# Nanobody substitutions against a SnoaL-like domain-containing protein

The target was a SnoaL-like domain-containing protein from Actinomycetes: MSDVAAILTGMDRHDGARQRTERAAREHVAAFNAHDTARLLAGFTADARWATGQDVFVGTAALADVFDAGLWALDPALEVLSLVVGEDRAAAELRETLTFDGEVRTFTVAVFLDVDGDGLIRRGRVYREGSADLD

The starting binder was this nanobody, numbered sequentially along its chain: QVQLVESGGGLVQPGGSLRLSCVASGFNIRAYVMNWFRQAPGKEREFVAGVFVLLDITYYADSVKGRFTVSRDDAKNTVYLQMNSLKPEDTGVYYCKRQSSRNKADLWGQGTQVTVSS

Here is the predicted structure of the unmutated complex.
């Protein structure tokens, strides 16, 4: 294999890894917006770790409880505002809307996702802050 | 059995403070969205504040923002509403509520009366 061919092969693997990571991030958002717990969990490794606030949830059973019991009750929606994609990590700025008994509230959320070689999320961190907007 | 019991209401002068409690039985508040509503005489119930305990998300109606704070004590399975700088228009029965999805009935407490009068 020539030096050029080796470089091009390495570039294809990097592009494939980025595409896989972006697909995982966008599928996470799509499954979330469908409020489909089974579809959402299919995107995680069995031992995935998810951090939000002061809590860490480990495993898909713990994640299912967060979604089914409480989160879907807020009728949440996510809009991707920006997405930065690496080979095994994605960072997203999201507009999140939540409904507190008929009153819709909007938040800006930052999410960092670590994605494995099979396209599954193994770690996630969510930052949800006060309501200041750049605009 | 599943229930919510509010307490801590009372009579207070304008500018005063009250702290309401909502004790939940039969379920873990950590897994649910917990809200405060109020109802003034002759009016419909209106949203005041909410918390999703598990994700530590809080939100407030514009009319109480900066004056009211929702908090919780997970070990006591209790949600609190700290009400500061109270105004006569804050008068009403305050209800604790466990929010359900759009198509399902919510769980309500029986309410606690708050009266702000000069």

All structures and outcomes here were predicted by computation, and none was measured.

## Trial 1: L54Q

The predicted call on L54Q was essentially no change in binding, so the starting design remained the incumbent, or best design so far. Leu54, in the binder's CDR2, had rested against the target's Phe57 and Val66. Glutamine puts a polar amide beside these hydrophobic residues, but the variant could not be placed with confidence, leaving its contacts unknown.

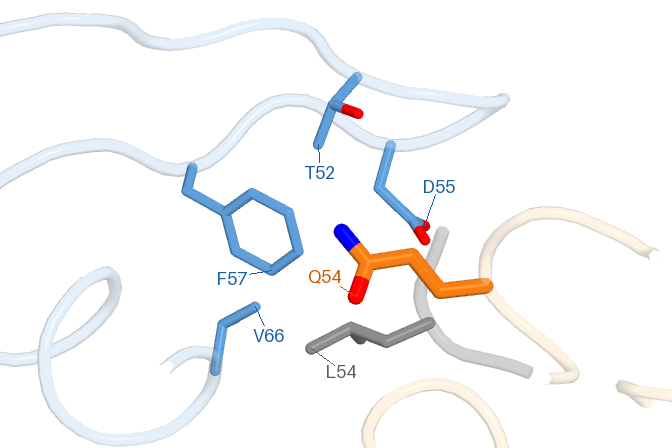
L54Q beside target Thr52, Asp55, Phe57 and Val66, with the old side chain gray, the new one orange and the target's residues blue. These views use one predicted model apiece and draw its polar contacts as dashes; the discussion ignores those that don't recur across predictions.

## Trial 2: Q99S

With Q99S, the binder was expected to bind about equally well, and the incumbent stayed. Gln99 in CDR3 had hydrogen-bonded to the backbone of target Ala73 and touched target Asp101. Serine is also polar and uncharged, though much shorter. Its pose was too uncertain to show whether it replaced either contact.

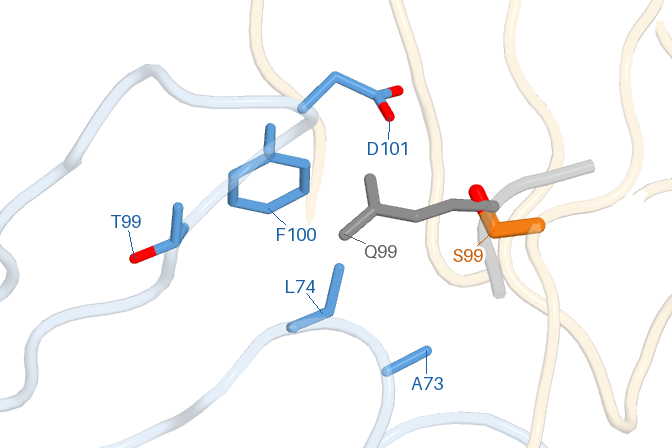
Q99S with target Ala73, Leu74, Thr99, Phe100 and Asp101.

## Trial 3: R30S

For predicted binding, R30S was inconsequential and was not kept. Arg30 in CDR1 had formed a salt bridge with the target's Asp55, whereas serine made no lasting contact. The bridge apparently added little, as is common when water competes for both charges.

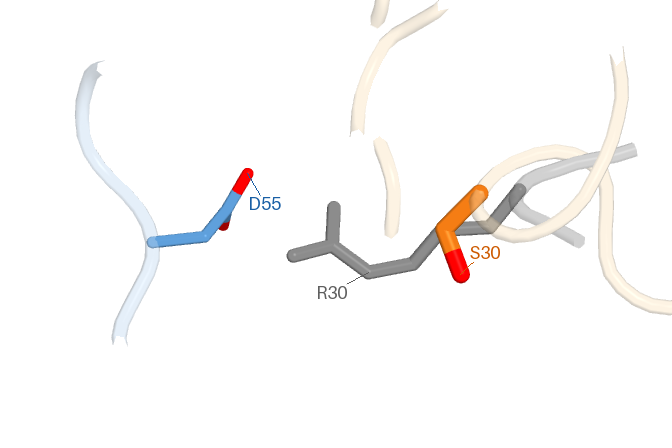
R30S with target Asp55.

## Trial 4: Y32R

Y32R yielded a binder predicted to grip the target more firmly, and it became the incumbent. Tyr32 in CDR1 had only grazed the target's Ala69 and Gly70, while arginine settled against Ala69. No salt bridge appeared, so the benefit may have come from a flexible side chain fitting this helical surface more closely than a rigid ring. In CDR2, Leu54 gained contact with target Asp55, and Ile57 lost contact with target Leu98.

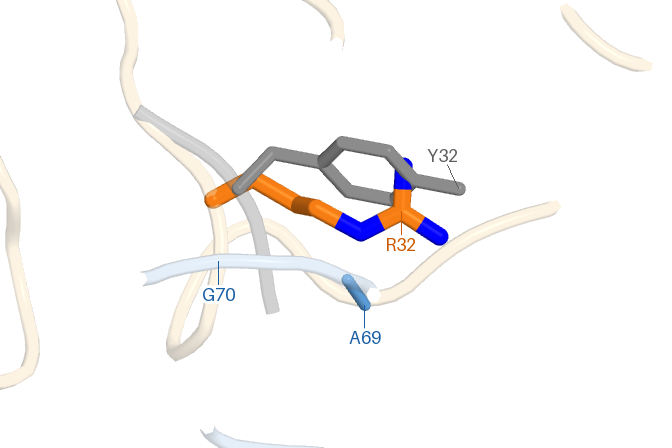
Y32R with target Ala69 and Gly70.

## Trial 5: D56G

As far as modelled binding went, D56G was detrimental and was discarded. Neither aspartate nor glycine at this CDR2 position kept up any contact with the target, so the contacts did not explain the result. Glycine may have loosened the loop.

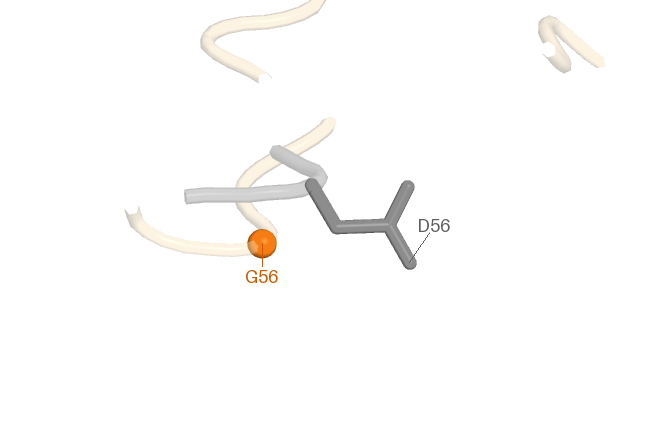
D56G, with no target residue close enough to be drawn.

## Trial 6: Y59R

Benchmarked against the incumbent, Y59R ranked about equally for predicted binding and was not adopted. Tyr59 in CDR2 had lain against the target's Phe100, Glu103 and Arg105. Arginine preserved those contacts and added a salt bridge to Glu103. The cost of burying a charge, or of approaching target Arg105, may have offset the new bridge.

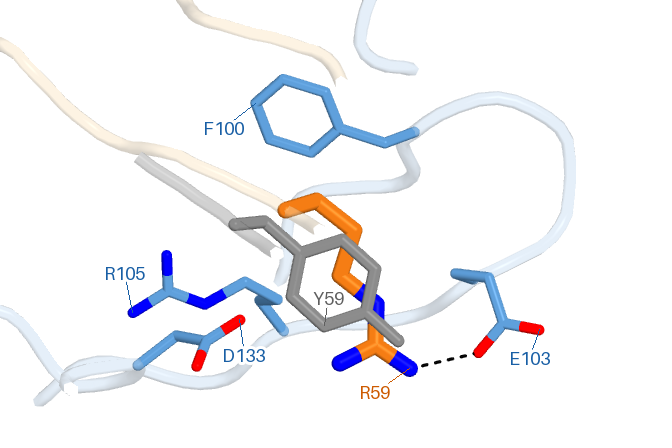
Y59R with target Phe100, Glu103, Arg105 and Asp133.

## Trial 7: Q99D

The prediction for Q99D was reduced binding, so Gln99 was retained. Its hydrogen bond to the backbone of target Ala73 gave way to only a faint contact. Further along CDR3, Ser101 met target Ala69, and Arg102 exchanged its salt bridge with target Asp75 for a hydrogen bond to the backbone of target His35.

Since the similarly short serine had been tolerated, charge was a likelier cause than length. Aspartate normally cannot donate a hydrogen bond, and it brought a negative charge near the target's Asp101.

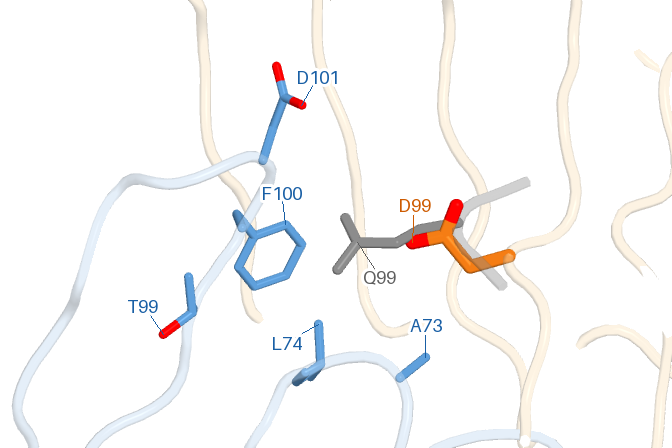
Q99D with target Ala73, Leu74, Thr99, Phe100 and Asp101.

## Trial 8: N35Y

With N35Y, the binder was predicted to bind about as well as the incumbent, which stood. Asn35 in CDR1 had hydrogen-bonded to target Asp101. The larger tyrosine lay against the target's Phe100 and Asp101 and bonded to the latter's backbone, while binder Ile57 regained target Leu98. However, CDR3 lost Gln99's hydrogen bond to target Ala73 and Arg102's bridge to target Asp75. Gains and losses may have cancelled.

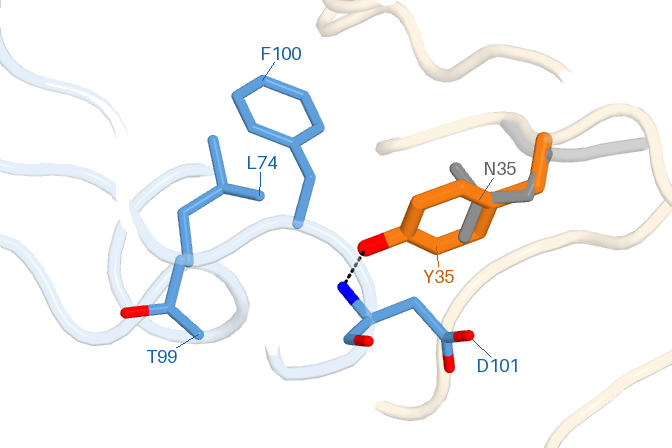
N35Y with target Leu74, Thr99, Phe100 and Asp101.

## Trial 9: Y59T

Y59T made little difference to computed binding and was set aside. Threonine gave up tyrosine's contact with target Glu103, but still touched the target's Phe100 and Arg105 and hydrogen-bonded to the latter. Binder Arg102 again lost its bridge to target Asp75. Together with Y59R, this suggested that position 59 did not require an aromatic ring.

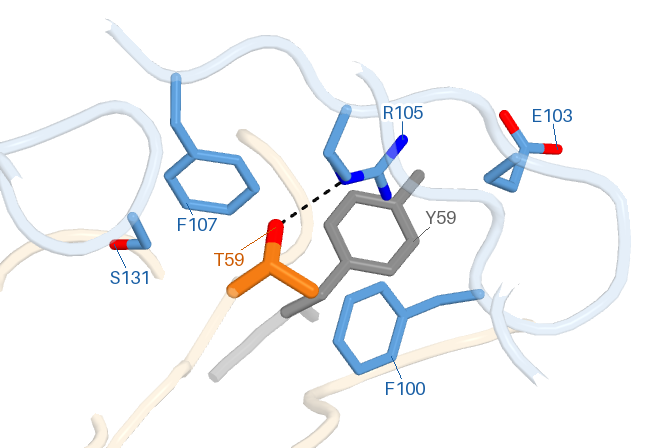
Y59T with target Phe100, Glu103, Arg105, Phe107 and Ser131.

## Trial 10: S101L

S101L produced a binder expected to hold the target less firmly, and it was dropped. Ser101 in CDR3 had sat against target Trp72, and leucine extended the contact to target Ala73. Binder Gln99 also reached target Phe100, while Arg102 lost its bridge to target Asp75. That loss had been tolerated in other variants, so a more plausible explanation was that leucine crowded CDR3 against the target helix.

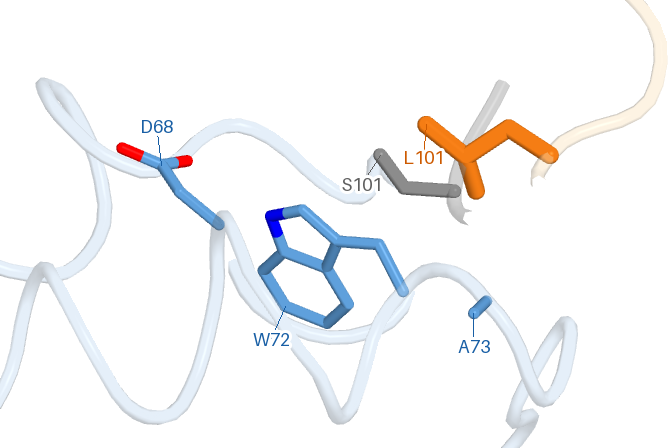
S101L with target Asp68, Trp72 and Ala73.

## Trial 11: F52G

In terms of predicted binding, F52G was harmful, and the incumbent was unchanged. Phe52 in CDR2 had covered a nonpolar patch formed by the target's Gly70, Leu71 and Leu74. Glycine, with no side chain, lost all of this, probably leaving a gap in the interface. Binder Leu54 also parted from target Asp55, and Arg102 from target Asp75.

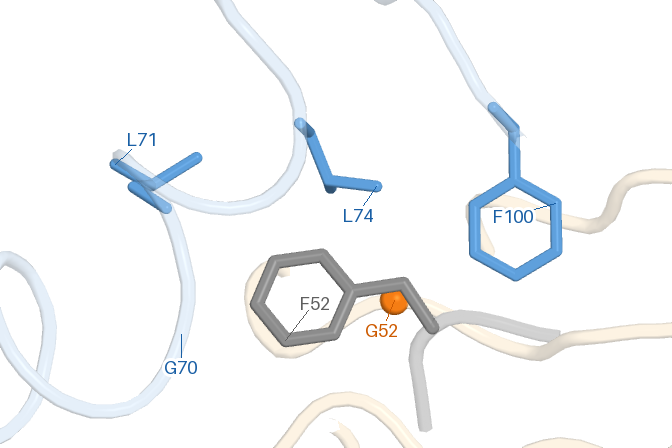
F52G with target Gly70, Leu71, Leu74 and Phe100.

## Trial 12: F52H

Compared with the incumbent, F52H ranked lower for predicted binding and was rejected. Histidine kept phenylalanine's contact with target Leu74 but lost those with Gly70 and Leu71. A ring alone was apparently not enough, as the smaller, more polar imidazole covered less of the hydrophobic patch.

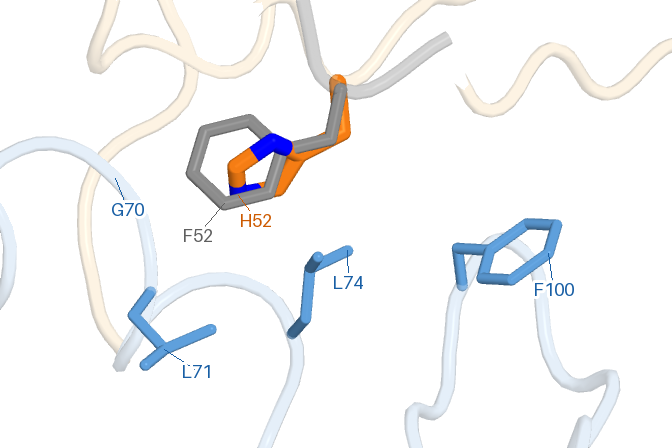
F52H with target Gly70, Leu71, Leu74 and Phe100.

## Trial 13: A31L

The predicted call on A31L was greatly enhanced binding, and the variant, which also carried Y32R, became the incumbent. Ala31 in CDR1 had only brushed the target's Ala69 and Gly70. Leucine reached target Phe57 on a strand and Asp65 and Val66 on a helix, while its backbone hydrogen-bonded to that of target Gly70. It probably filled a largely hydrophobic space that alanine had left open.

In CDR3, Ser101 gained contact with target Ala69, and Arg102 bonded to the backbone of target His35. The predicted gain came despite the loss of Arg102's bridge to target Asp75, and of binder Phe37's contact and Lys97's salt bridge with target Asp101.

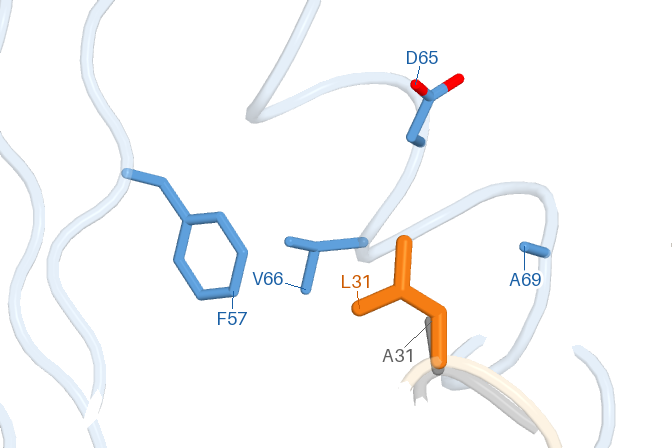
A31L with target Phe57, Asp65, Val66 and Ala69.

## Trial 14: Y59I

With Y59I, the binder was expected to bind worse, so Tyr59 stayed. Isoleucine touched the target's Phe100 and Arg105 but not Glu103. Binder Val33 gained contact with target Phe100, and Asn35 and Phe37 with target Asp101, but Leu31 came away from the target's Phe57, Asp65 and Val66.

The binder seemed to have shifted at the expense of Leu31. Isoleucine also lacks the polar groups of the tolerated arginine and threonine, although those had been tested before A31L, which limited the comparison.

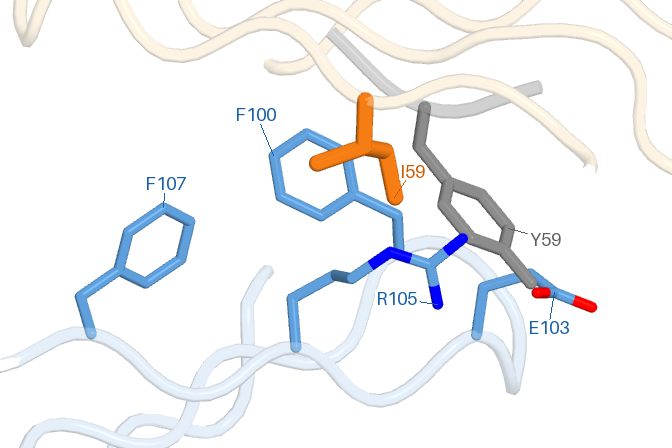
Y59I with target Phe100, Glu103, Arg105 and Phe107.

## Trial 15: R102L

For modelled binding, R102L was detrimental and was not carried forward. Arg102 in CDR3 had lain against target Trp72 and hydrogen-bonded to the backbone of target His35. Leucine, shorter and unable to form that bond, made no persistent contact. Binder Ser101 moved from target Ala69 to Trp72, Val33 met target Phe100, and Phe37 met target Asp101. These changes apparently did not replace arginine's reach and polar tip.

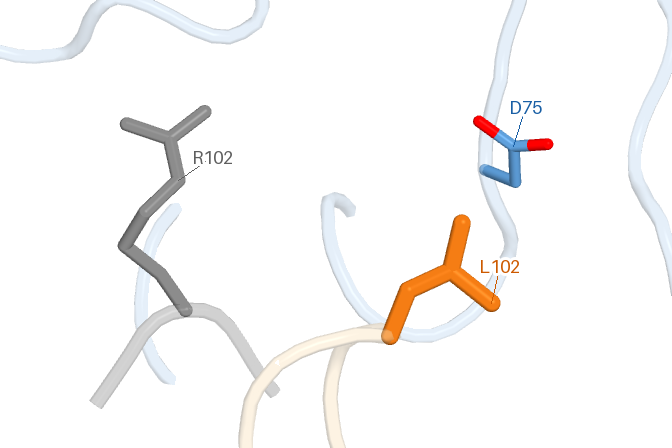
R102L with target Asp75, showing the old binder laid onto the new pose.

## Trial 16: S100G

S100G gave a binder predicted to grip less firmly, and the incumbent was kept. Serine and glycine alike only skimmed target Ala73, although the neighboring Ser101 in CDR3 shifted from target Ala69 to Ala73. Direct contacts explained little, and the added flexibility may have unsettled the loop.

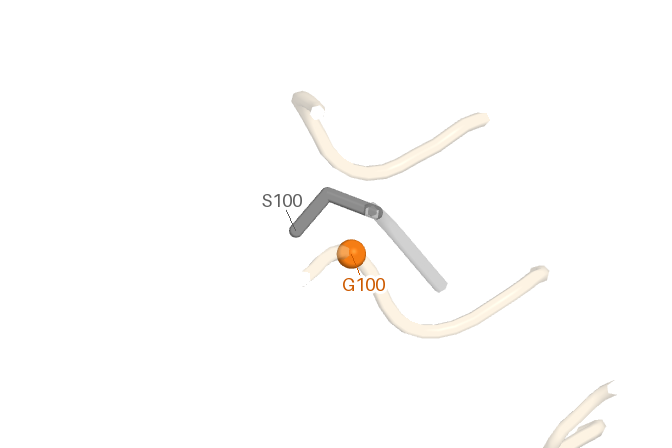
S100G, with no target residue near enough to be drawn.

## Trial 17: S101W

As far as predicted binding went, S101W was severely detrimental and was discarded. Serine had touched target Ala69, whereas tryptophan lay against the target's His35, Trp72 and Ala73. Binder Val33 and Phe47 gained contact with target Phe100, but Leu31 lost target Val66 and Leu54 lost target Asp55. As with S101L, a larger side chain touched more of the target yet fared worse, suggesting that bulk here displaced the binder from a better fit.

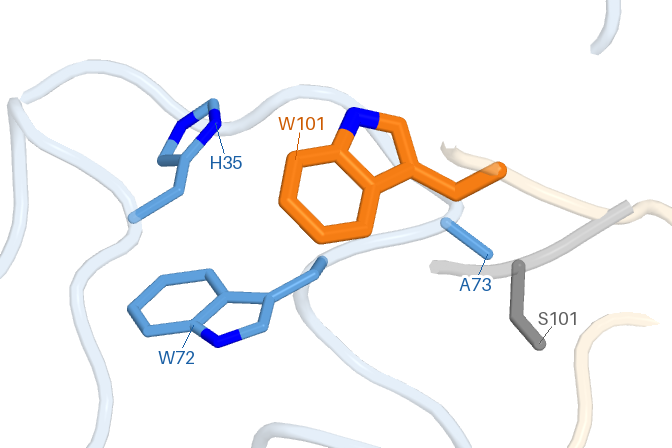
S101W with target His35, Trp72 and Ala73, showing the old binder laid onto the new pose.

## Trial 18: F52Y

Benchmarked against the incumbent, F52Y ranked higher for predicted binding and replaced it. Tyrosine retained phenylalanine's contacts with the target's Gly70, Leu71 and Leu74, and binder Leu31 gained contact with target Ala69. Unlike glycine and histidine, it preserved the six-membered ring that seemed to suit this patch. No hydrogen bond from its hydroxyl was seen, so the benefit may have reflected a subtly closer fit.

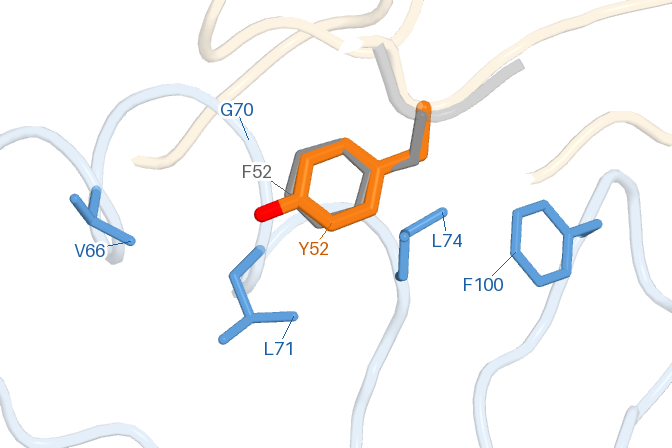
F52Y with target Val66, Gly70, Leu71, Leu74 and Phe100.

## The resulting design

The best design combined A31L, Y32R and F52Y. It was predicted to bind far better than the starting nanobody, with a confidently modelled interface.

Its sequence was: QVQLVESGGGLVQPGGSLRLSCVASGFNIRLRVMNWFRQAPGKEREFVAGVYVLLDITYYADSVKGRFTVSRDDAKNTVYLQMNSLKPEDTGVYYCKRQSSRNKADLWGQGTQVTVSS

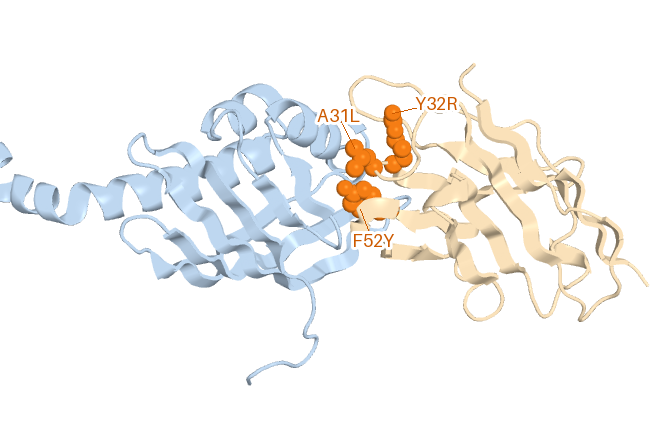
The whole final complex, with the target pale blue, the binder pale orange and the side chains that differ from the start as orange spheres.

## What the predictions favored

The predictions favored close, mostly nonpolar contact along the target's helical stretch from Asp65 to Leu74 and with nearby Phe57. The largest gain came from leucine at binder position 31, spanning target Phe57 and Val66. Position 52 called for a large aromatic ring over target Gly70, Leu71 and Leu74, with tyrosine preferred to phenylalanine. At position 32, arginine suited target Ala69 better than tyrosine did.

In CDR3, the models preferred an uncharged polar residue at 99 near target Ala73, a small serine at 101, and arginine at 102 reaching target Trp72 and the His35 backbone. The binder's Ile57 and Tyr59 covered target Phe100. Position 59 tolerated arginine and threonine in an earlier background, and its tyrosine was never bettered.

The predictions disfavored bulk at binder position 101, aspartate at 99, leucine at 102, isoleucine at 59, histidine at 52, and glycine at 52, 56 or 100. Salt bridges were a poor guide, since removing the one to target Asp55 or adding one to target Glu103 changed little. Extra contacts elsewhere did not rescue variants in which Leu31 was drawn away from the target.